The target is a DUF4258 domain-containing protein from bacteria, and the sequence used here may be a single domain of it. Its binding site spans several strands and a neighbouring helical stretch, with hydrophobic side chains among polar and charged ones.

Target sequence: MHELNPEAAATFIRDILTDRHRGSISFTKHARKQMALRGYTTQDVIHILGSGMVMDKDLKPNGQLHCRVEGRDLDGDMGIVVTAILDESRLLVITVLGGT

The starting design is a 94-residue minibinder: MSGVERLIRELLEEIRRDHGFPDDVLERVYEVAAKVVRRGKEKGMEVRNADDIEVIWALYVDLSELTEEQEDAFFTLLDYAMANAERFREGYSQ

This is the structural model for those sequences.
């Protein structure tokens, strides 16, 4: 993954979420645990990722880009999702914060 | 050793007593948690609670070479840090 500015990273994330042929999103075991604890559904996470802003990012040596995305969940409350952009078609949600 | 690093040590000692992780596993977890604190300072992010540890870890720290047991212990540390939030706040009042 190349170094992206925050707006380009957000656009890249949204493109993956809307790519009906190749786009995918997966969740680590830890992310699923945090979602359950904080009352977040998959749809809440996707909403935050698809409508939020990239507030911070880090390009990893292996080429993955980790992004902290802040946005509103489906109830309108602020939430935080940290996701890896693994490549042009795959997201891996590492954790979630915020919500309740 | 900073106040946060001392608290992490204390929590890992409690985990040792409660969960029975091997010493080498907990030593590795301390190394990762200390890296979280150090990376936070480098990025201007202070560690004040469990959420800060989690964000800094998820953004800046690569866990790809940890064993499953080491990951379990690290996430147990996060659970303990969350349960002990007032101890982090007490550190700021001193």
């Amino acid at each position: 993954m190349h170094e992206l500015n925050p707006e380009a990273a957000a656009t890249f994330i949204r493109d993956i979420l809307t790519d009906r042929h190749r786009g995918s999103i997966s969740f680590t075991k830890h992310a699923r645990k945090q979602m359950a604890l904080r009352g977040y559904t998959t749809q809440d996470v996707i909403h935050i990722l698809g409508s939020g802003m990239v507030m911070d990012k880090d390009l990893k040596p292996n080429g993955q880009l980790h992004c902290r995305v802040e946005g509103r969940d489906l109830d309108g409350d602020m939430g935080i999702v940290v996701t890896a952009i693994l490549d042009e078609s795959r997201l891996l949600v590492i954790t979630v914060l915020g919500g309740t | 050793m900073s106040g946060v690093e001392r608290l992490i040590r204390e929590l890992l000692e409690e985990i040792r007593r409660d969960h029975g992780f091997p010493d080498d596993v907990l030593e590795r977890v301390y190394e990762v948690a200390a890296k979280v604190v150090r990376r936070g300072k480098e990025k201007g992010m202070e560690v004040r609670n469990a959420d800060d540890i989690e964000v800094i870890w998820a953004l800046y720290v690569d866990l790809s070479e940890l064993t499953e047991e080491q990951e379990d212990a690290f996430f147990t540390l996060l659970d303990y840090a969350m349960a002990n939030a007032e101890r982090f706040r007490e550190g700021y009042s001193q």

The binder's third helix makes most of the starting contacts, meeting target V82, I94, T95 and L97, the strand segments around D56 and H66, and helical H30, Q34 and R38. Its fourth helix reaches target H30 and K33. Every structure here, and every gain, loss or tie in binding, is computed rather than measured. Each round mutates the best binder so far, called the template.

## Round 1: E54→D

Binder E54, in helix 3, hydrogen-bonds to target H30 and T95 and lies against Q34. With E54→D in place, predicted binding is stronger than for the starting design. D54 keeps both hydrogen bonds and touches target L97 in place of Q34. The shorter side chain may hold its carboxylate in a better position. This mutant becomes the template.

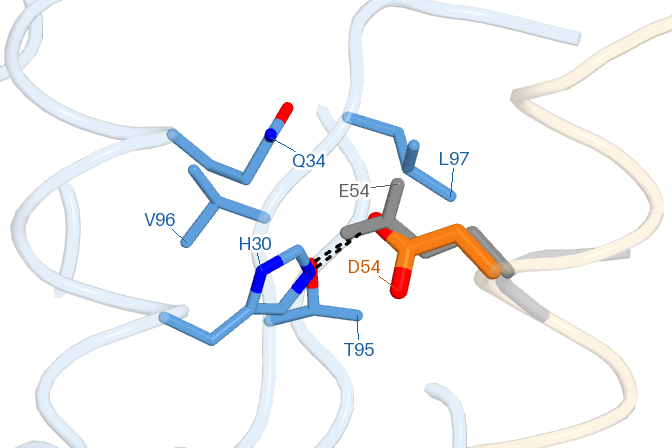
E54→D beside target H30, Q34, T95 and L97, with the old side chain gray, the new one orange and target residues blue. Throughout, dashed lines are the polar contacts of just the one model drawn; the text goes by what most predictions agree on, which may be fewer bonds.

## Round 2: D54→N

Binder D54 hydrogen-bonds to target H30 and T95 and rests against both, as well as L97. The D54→N mutant should bind far less avidly than the template. N54 retains the hydrogen bonds but loses its packing with target H30 and L97. Since the amide is nearly the same size as the acid, the negative charge probably matters. D54 stays.

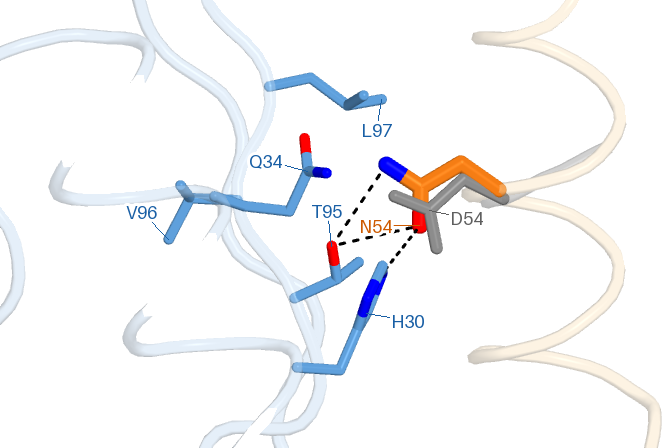
D54→N with target H30, T95 and L97.

## Round 3: D54→L + L59→Y + D79→Y

Binder D54 bonds to target H30 and T95. Further along helix 3, L59 sits among target D56, H66, C67, R68 and V82, while D79 in helix 4 forms a salt bridge with target K33. The predicted effect on binding, judged against the template, is a large reduction. No reliable bound arrangement emerges. Removing two acidic contacts is a plausible cause, but no single mutation can be blamed.

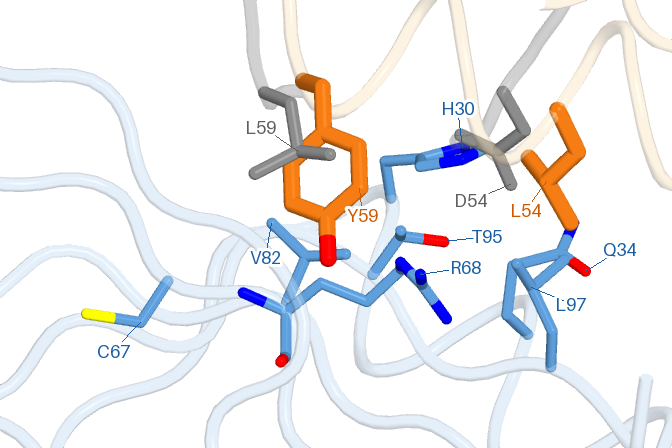
L59→Y + D54→L laid onto the earlier design's pose, near target H30, R68, V82 and T95.

## Round 4: A58→M + L59→D + V61→T

Binder A58, in helix 3, nestles against target V82 and I94. Its neighbour L59 contacts target D56 and H66 through R68, and loop residue V61 grazes target K60. With these mutations in place, modelled binding is far weaker than for the template. The binder's position is uncertain. Methionine may crowd the space around position 58, and the new aspartate may be repelled by target D56.

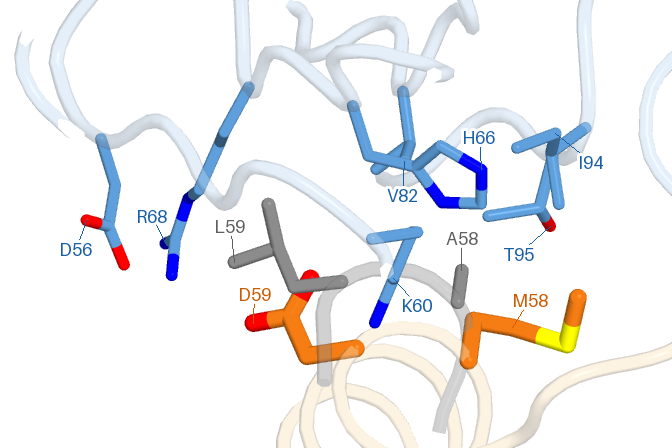
L59→D + A58→M with target D56, H66, V82 and I94.

## Round 5: A58→L + L78→R + D79→E

Binder A58 touches target V82 and I94. In helix 4, L78 brushes target H30 and D79 pairs with target K33. This mutant should bind much less avidly than the template.

The binder shifts: L58 meets target V82 and T95, R78 only skims the surface, and E79 has no lasting partner. Binder R39 gains a salt bridge to target D58, but binder D51 loses its bridge to target R38, and D54 lets go of target H30. The bulkier leucine may push helix 3 out of place, though its role is not isolated.

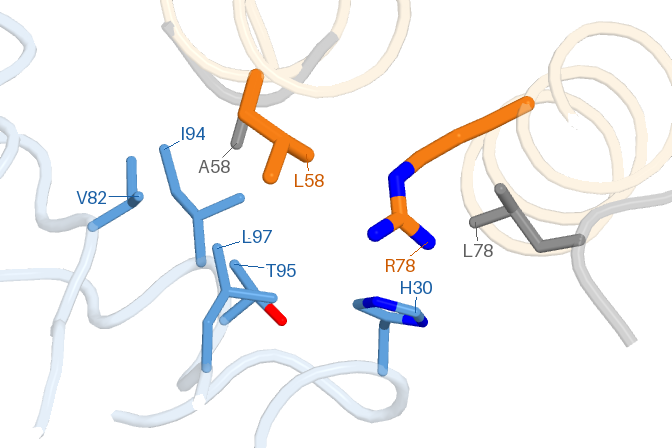
A58→L + L78→R with target H30, V82, I94 and T95.

## Round 6: E71→Q

Binder E71, in helix 4, has no persistent contact with the target. The computed effect of E71→Q on binding is about neutral. Q71 likewise finds no partner, which may explain why its charge matters little. A contact appears between binder M82 and target Q34 without evident benefit, and the template keeps E71.

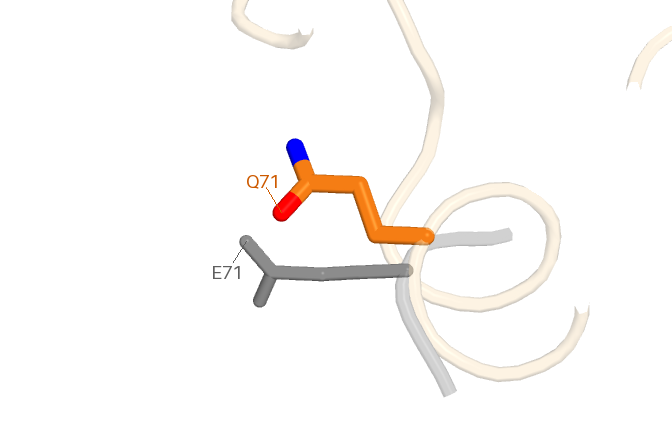
E71→Q, with no target residue near enough to draw.

## Round 7: L59→R + Y60→W + L78→K

Binder L59 lies on the target strands that carry D56 and R68, Y60 leans on target D58, and L78 lightly touches target H30. With these mutations in place, binding is expected to be far weaker than for the template. The complex is too uncertain to assign contacts. Arginine beside target R68 could be repelled, or tryptophan could fit poorly.

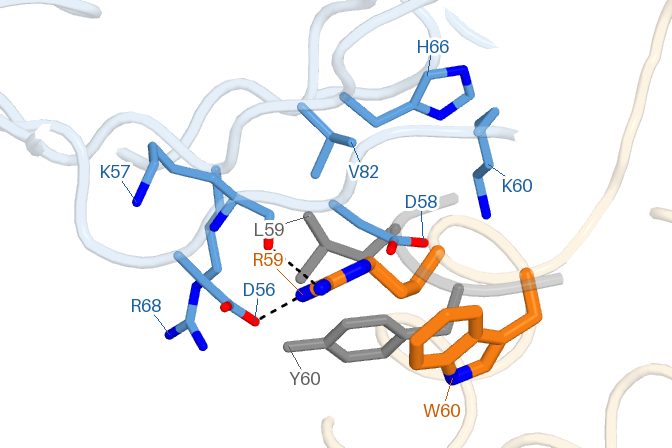
L59→R + Y60→W with target D56, D58, H66 and R68.

## Round 8: A34→S

Binder A34 sits in helix 2 and does not steadily engage the target. The A34→S mutant should bind about as well as the template. Serine also stays out of the interface, so its hydroxyl seems to have nothing to offer. A34 is retained.

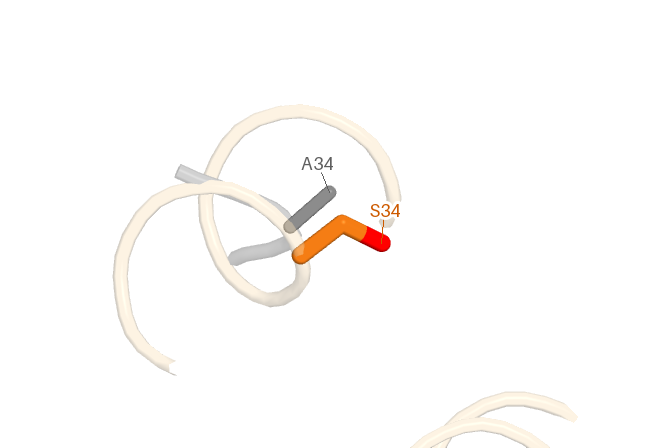
A34→S, with no target residue within drawing range.

## Round 9: D51→G

Binder D51, in helix 3, forms a salt bridge with target R38 and rests on L97. Judged against the template, the predicted effect of D51→G is roughly neutral. Glycine gives up the bridge and scarcely reaches target L97. The ion pair apparently contributes little, perhaps because water competes for both charges. The template keeps D51.

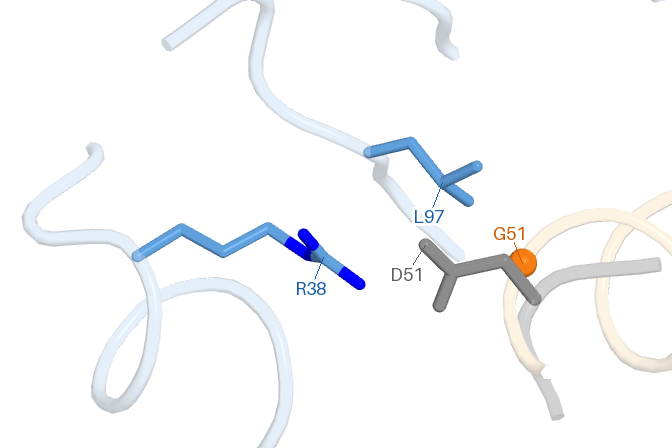
D51→G with target R38 and L97.

## Round 10: L59→F

Binder L59 contacts target D56, H66, C67, R68 and V82, and makes a backbone hydrogen bond to K60. With L59→F in place, predicted binding is far weaker than for the template. F59 loses target V82 but adds K57, D58 and a backbone bond to H66, and nearby binder residues gain contacts too. These contacts do not explain the drop. The template is unchanged.

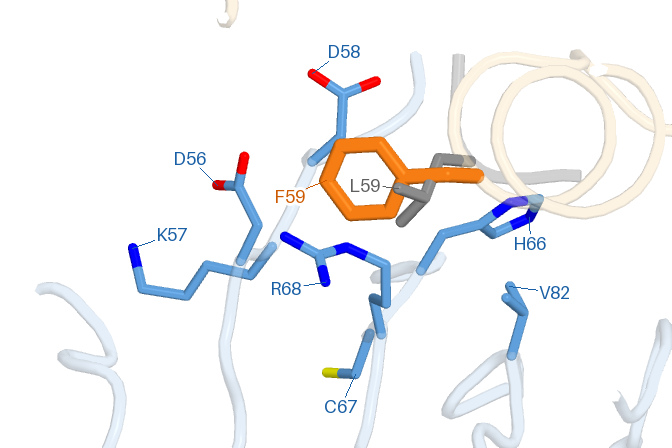
L59→F with target D56, K57, D58, H66, R68 and V82.

## Round 11: F75→V

Binder F75, in helix 4, lies against target H30. The F75→V mutant should bind less avidly than the template. V75 still reaches target H30 and adds K33. Some contacts form elsewhere, but binder W57 loses target I94 and binder L59 loses target V82. A broad aromatic ring probably covers the histidine better than valine can, and F75 stays.

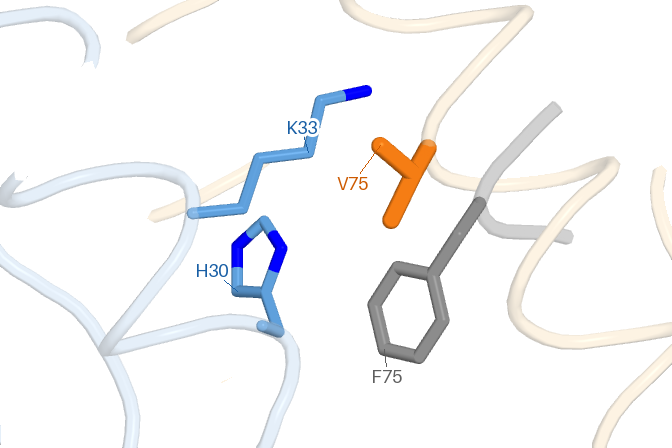
F75→V with target H30 and K33.

## Round 12: A58→R

Binder A58 sets its methyl group against target V82 and I94 and makes a backbone hydrogen bond to H66. The modelled effect of A58→R is a large reduction in binding relative to the template. The mutant cannot be placed on the target with confidence. As a lone mutation, it suggests that this hydrophobic spot cannot accommodate a long, charged side chain.

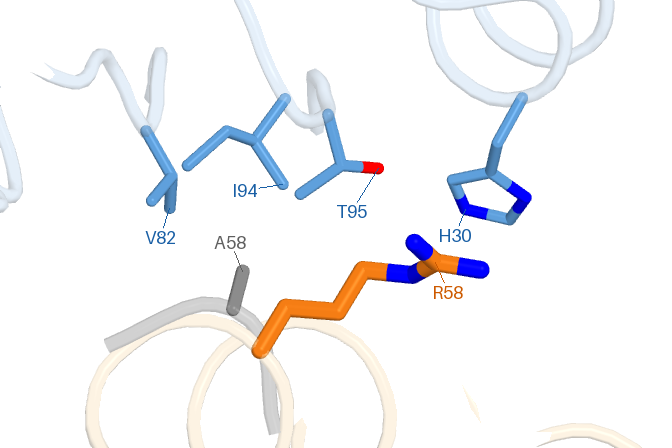
A58→R with target H30, V82, I94 and T95.

## Round 13: D51→L + A58→F + L59→T

Along binder helix 3, D51 pairs with target R38, A58 faces target V82 and I94, and L59 covers target H66 through R68. With all three replaced, computed binding is much weaker than for the template. No dependable complex results. Crowding by phenylalanine would fit the other results at position 58, although threonine, which is less suited to helices than leucine, may contribute.

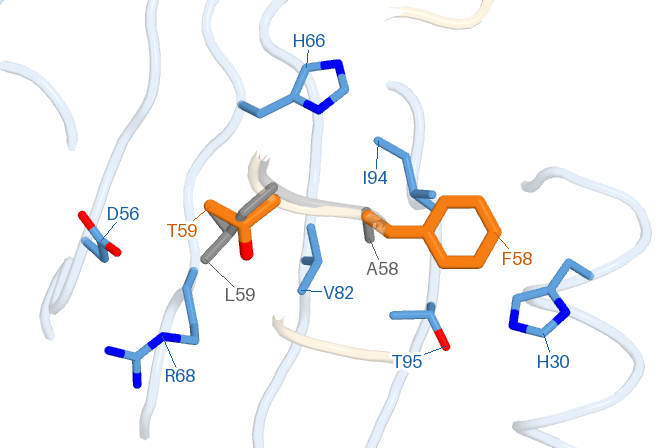
L59→T + A58→F with target H66, R68, V82 and I94.

## Round 14: D54→S + W57→V + L59→D

In binder helix 3, D54 bonds to target H30 and T95, W57 spans target H30 and I94, and L59 reaches from target D56 to V82. This mutant should bind far less avidly than the template. Its bound position is unresolved. Losing the carboxylate at 54 along with two large hydrophobic side chains probably removes too much support.

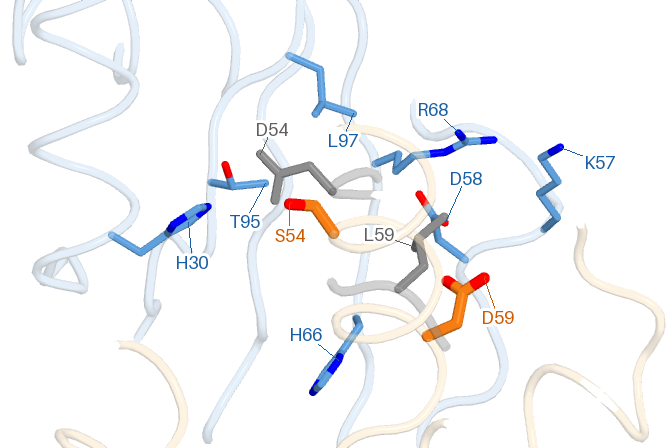
L59→D + D54→S with target H30, H66, R68 and T95.

## Round 15: M45→F + L59→F + E71→M

Binder M45, in a loop, and E71, in helix 4, have no regular target partners, while L59 touches target D56, H66, C67, R68 and V82. The predicted effect on binding, judged against the template, is an improvement.

F59 makes the same contacts as in round 10, F45 just reaches target D56, and M71 remains free of the target. Binder R39 gains a salt bridge to target D58, while W57 leaves target H30 and I94. Because L59→F alone is unfavorable, its value evidently depends on one or both accompanying mutations. F45 may help seat the ring, since both approach target D56, but this is untested. All three mutations enter the template.

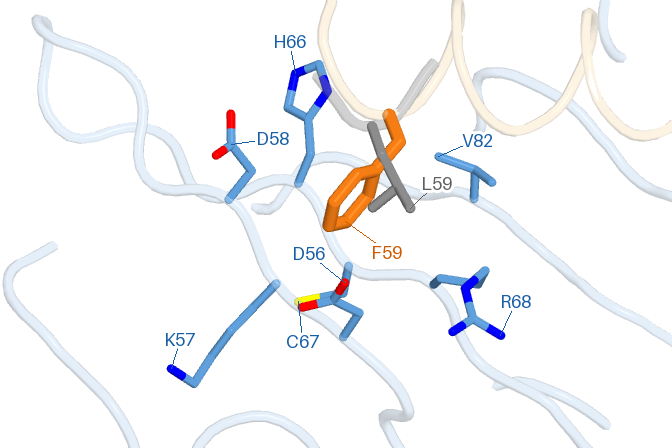
L59→F among target D56, K57, D58, H66, C67 and R68.

## Round 16: R39→P + D54→E + F59→Q

Binder R39, in helix 2, pairs with target D58. D54 bonds to target H30 and T95, and F59 lies across target D56 through D58 and H66 through R68. With these mutations in place, predicted binding is far weaker than for the template.

P39 loses the salt bridge and may distort its helix. E54 keeps its hydrogen bonds and gains a bridge to target R38. Q59 bonds to the backbone of target H66 and R68 but packs only against D56 and K57. The added polar contacts apparently cannot offset the losses, and none of these mutations is kept.

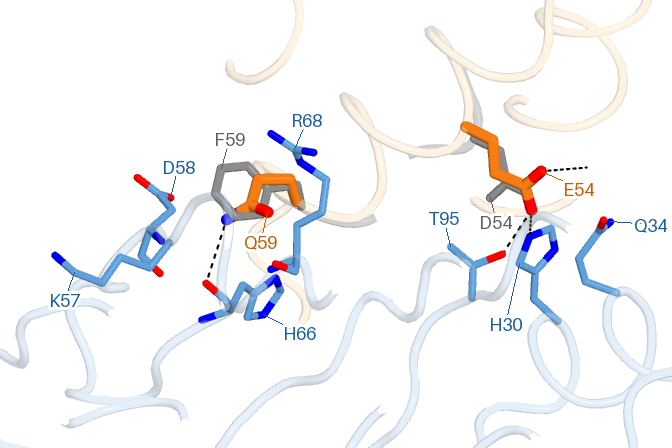
F59→Q + D54→E with target H30, K57, H66, R68 and T95.

## The final design

The best design carries M45→F + E54→D + L59→F + E71→M: MSGVERLIRELLEEIRRDHGFPDDVLERVYEVAAKVVRRGKEKGFEVRNADDIDVIWAFYVDLSELTEEQMDAFFTLLDYAMANAERFREGYSQ

It is predicted to bind far better than the starting design, and its interface is modelled with confidence.

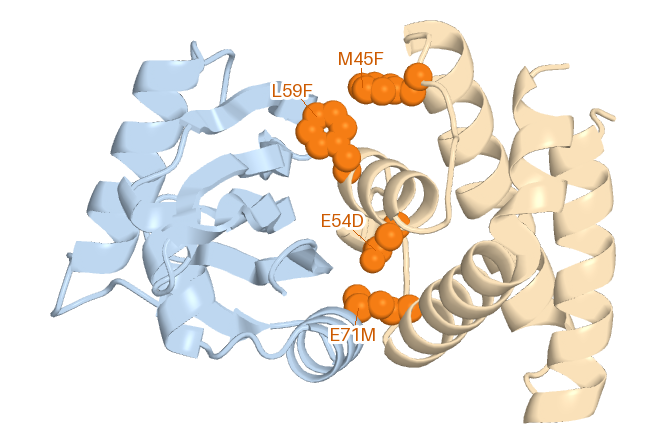
The whole final complex, with the target pale blue, the binder pale orange and the side chains that differ from the start as orange spheres.

## What this target wants

The predictions favor an interface centred on binder helix 3. Position 54 does best with aspartate, a short acid facing target H30 and T95. Position 58 favors a small alanine against target V82 and I94, as every design with something larger there fares much worse. Position 59 suits a hydrophobic side chain across the target strands: leucine, or phenylalanine when accompanied by M45→F + E71→M. In helix 4, aromatic F75 is preferred to valine beside target H30.

The mutations tried singly at binder positions 34, 51 and 71 make little predicted difference, even when a salt bridge is lost. The predictions argue against removing the charge at 54, adding bulk at 58 and, on the weaker evidence of combined mutations, putting polar or charged side chains at 59.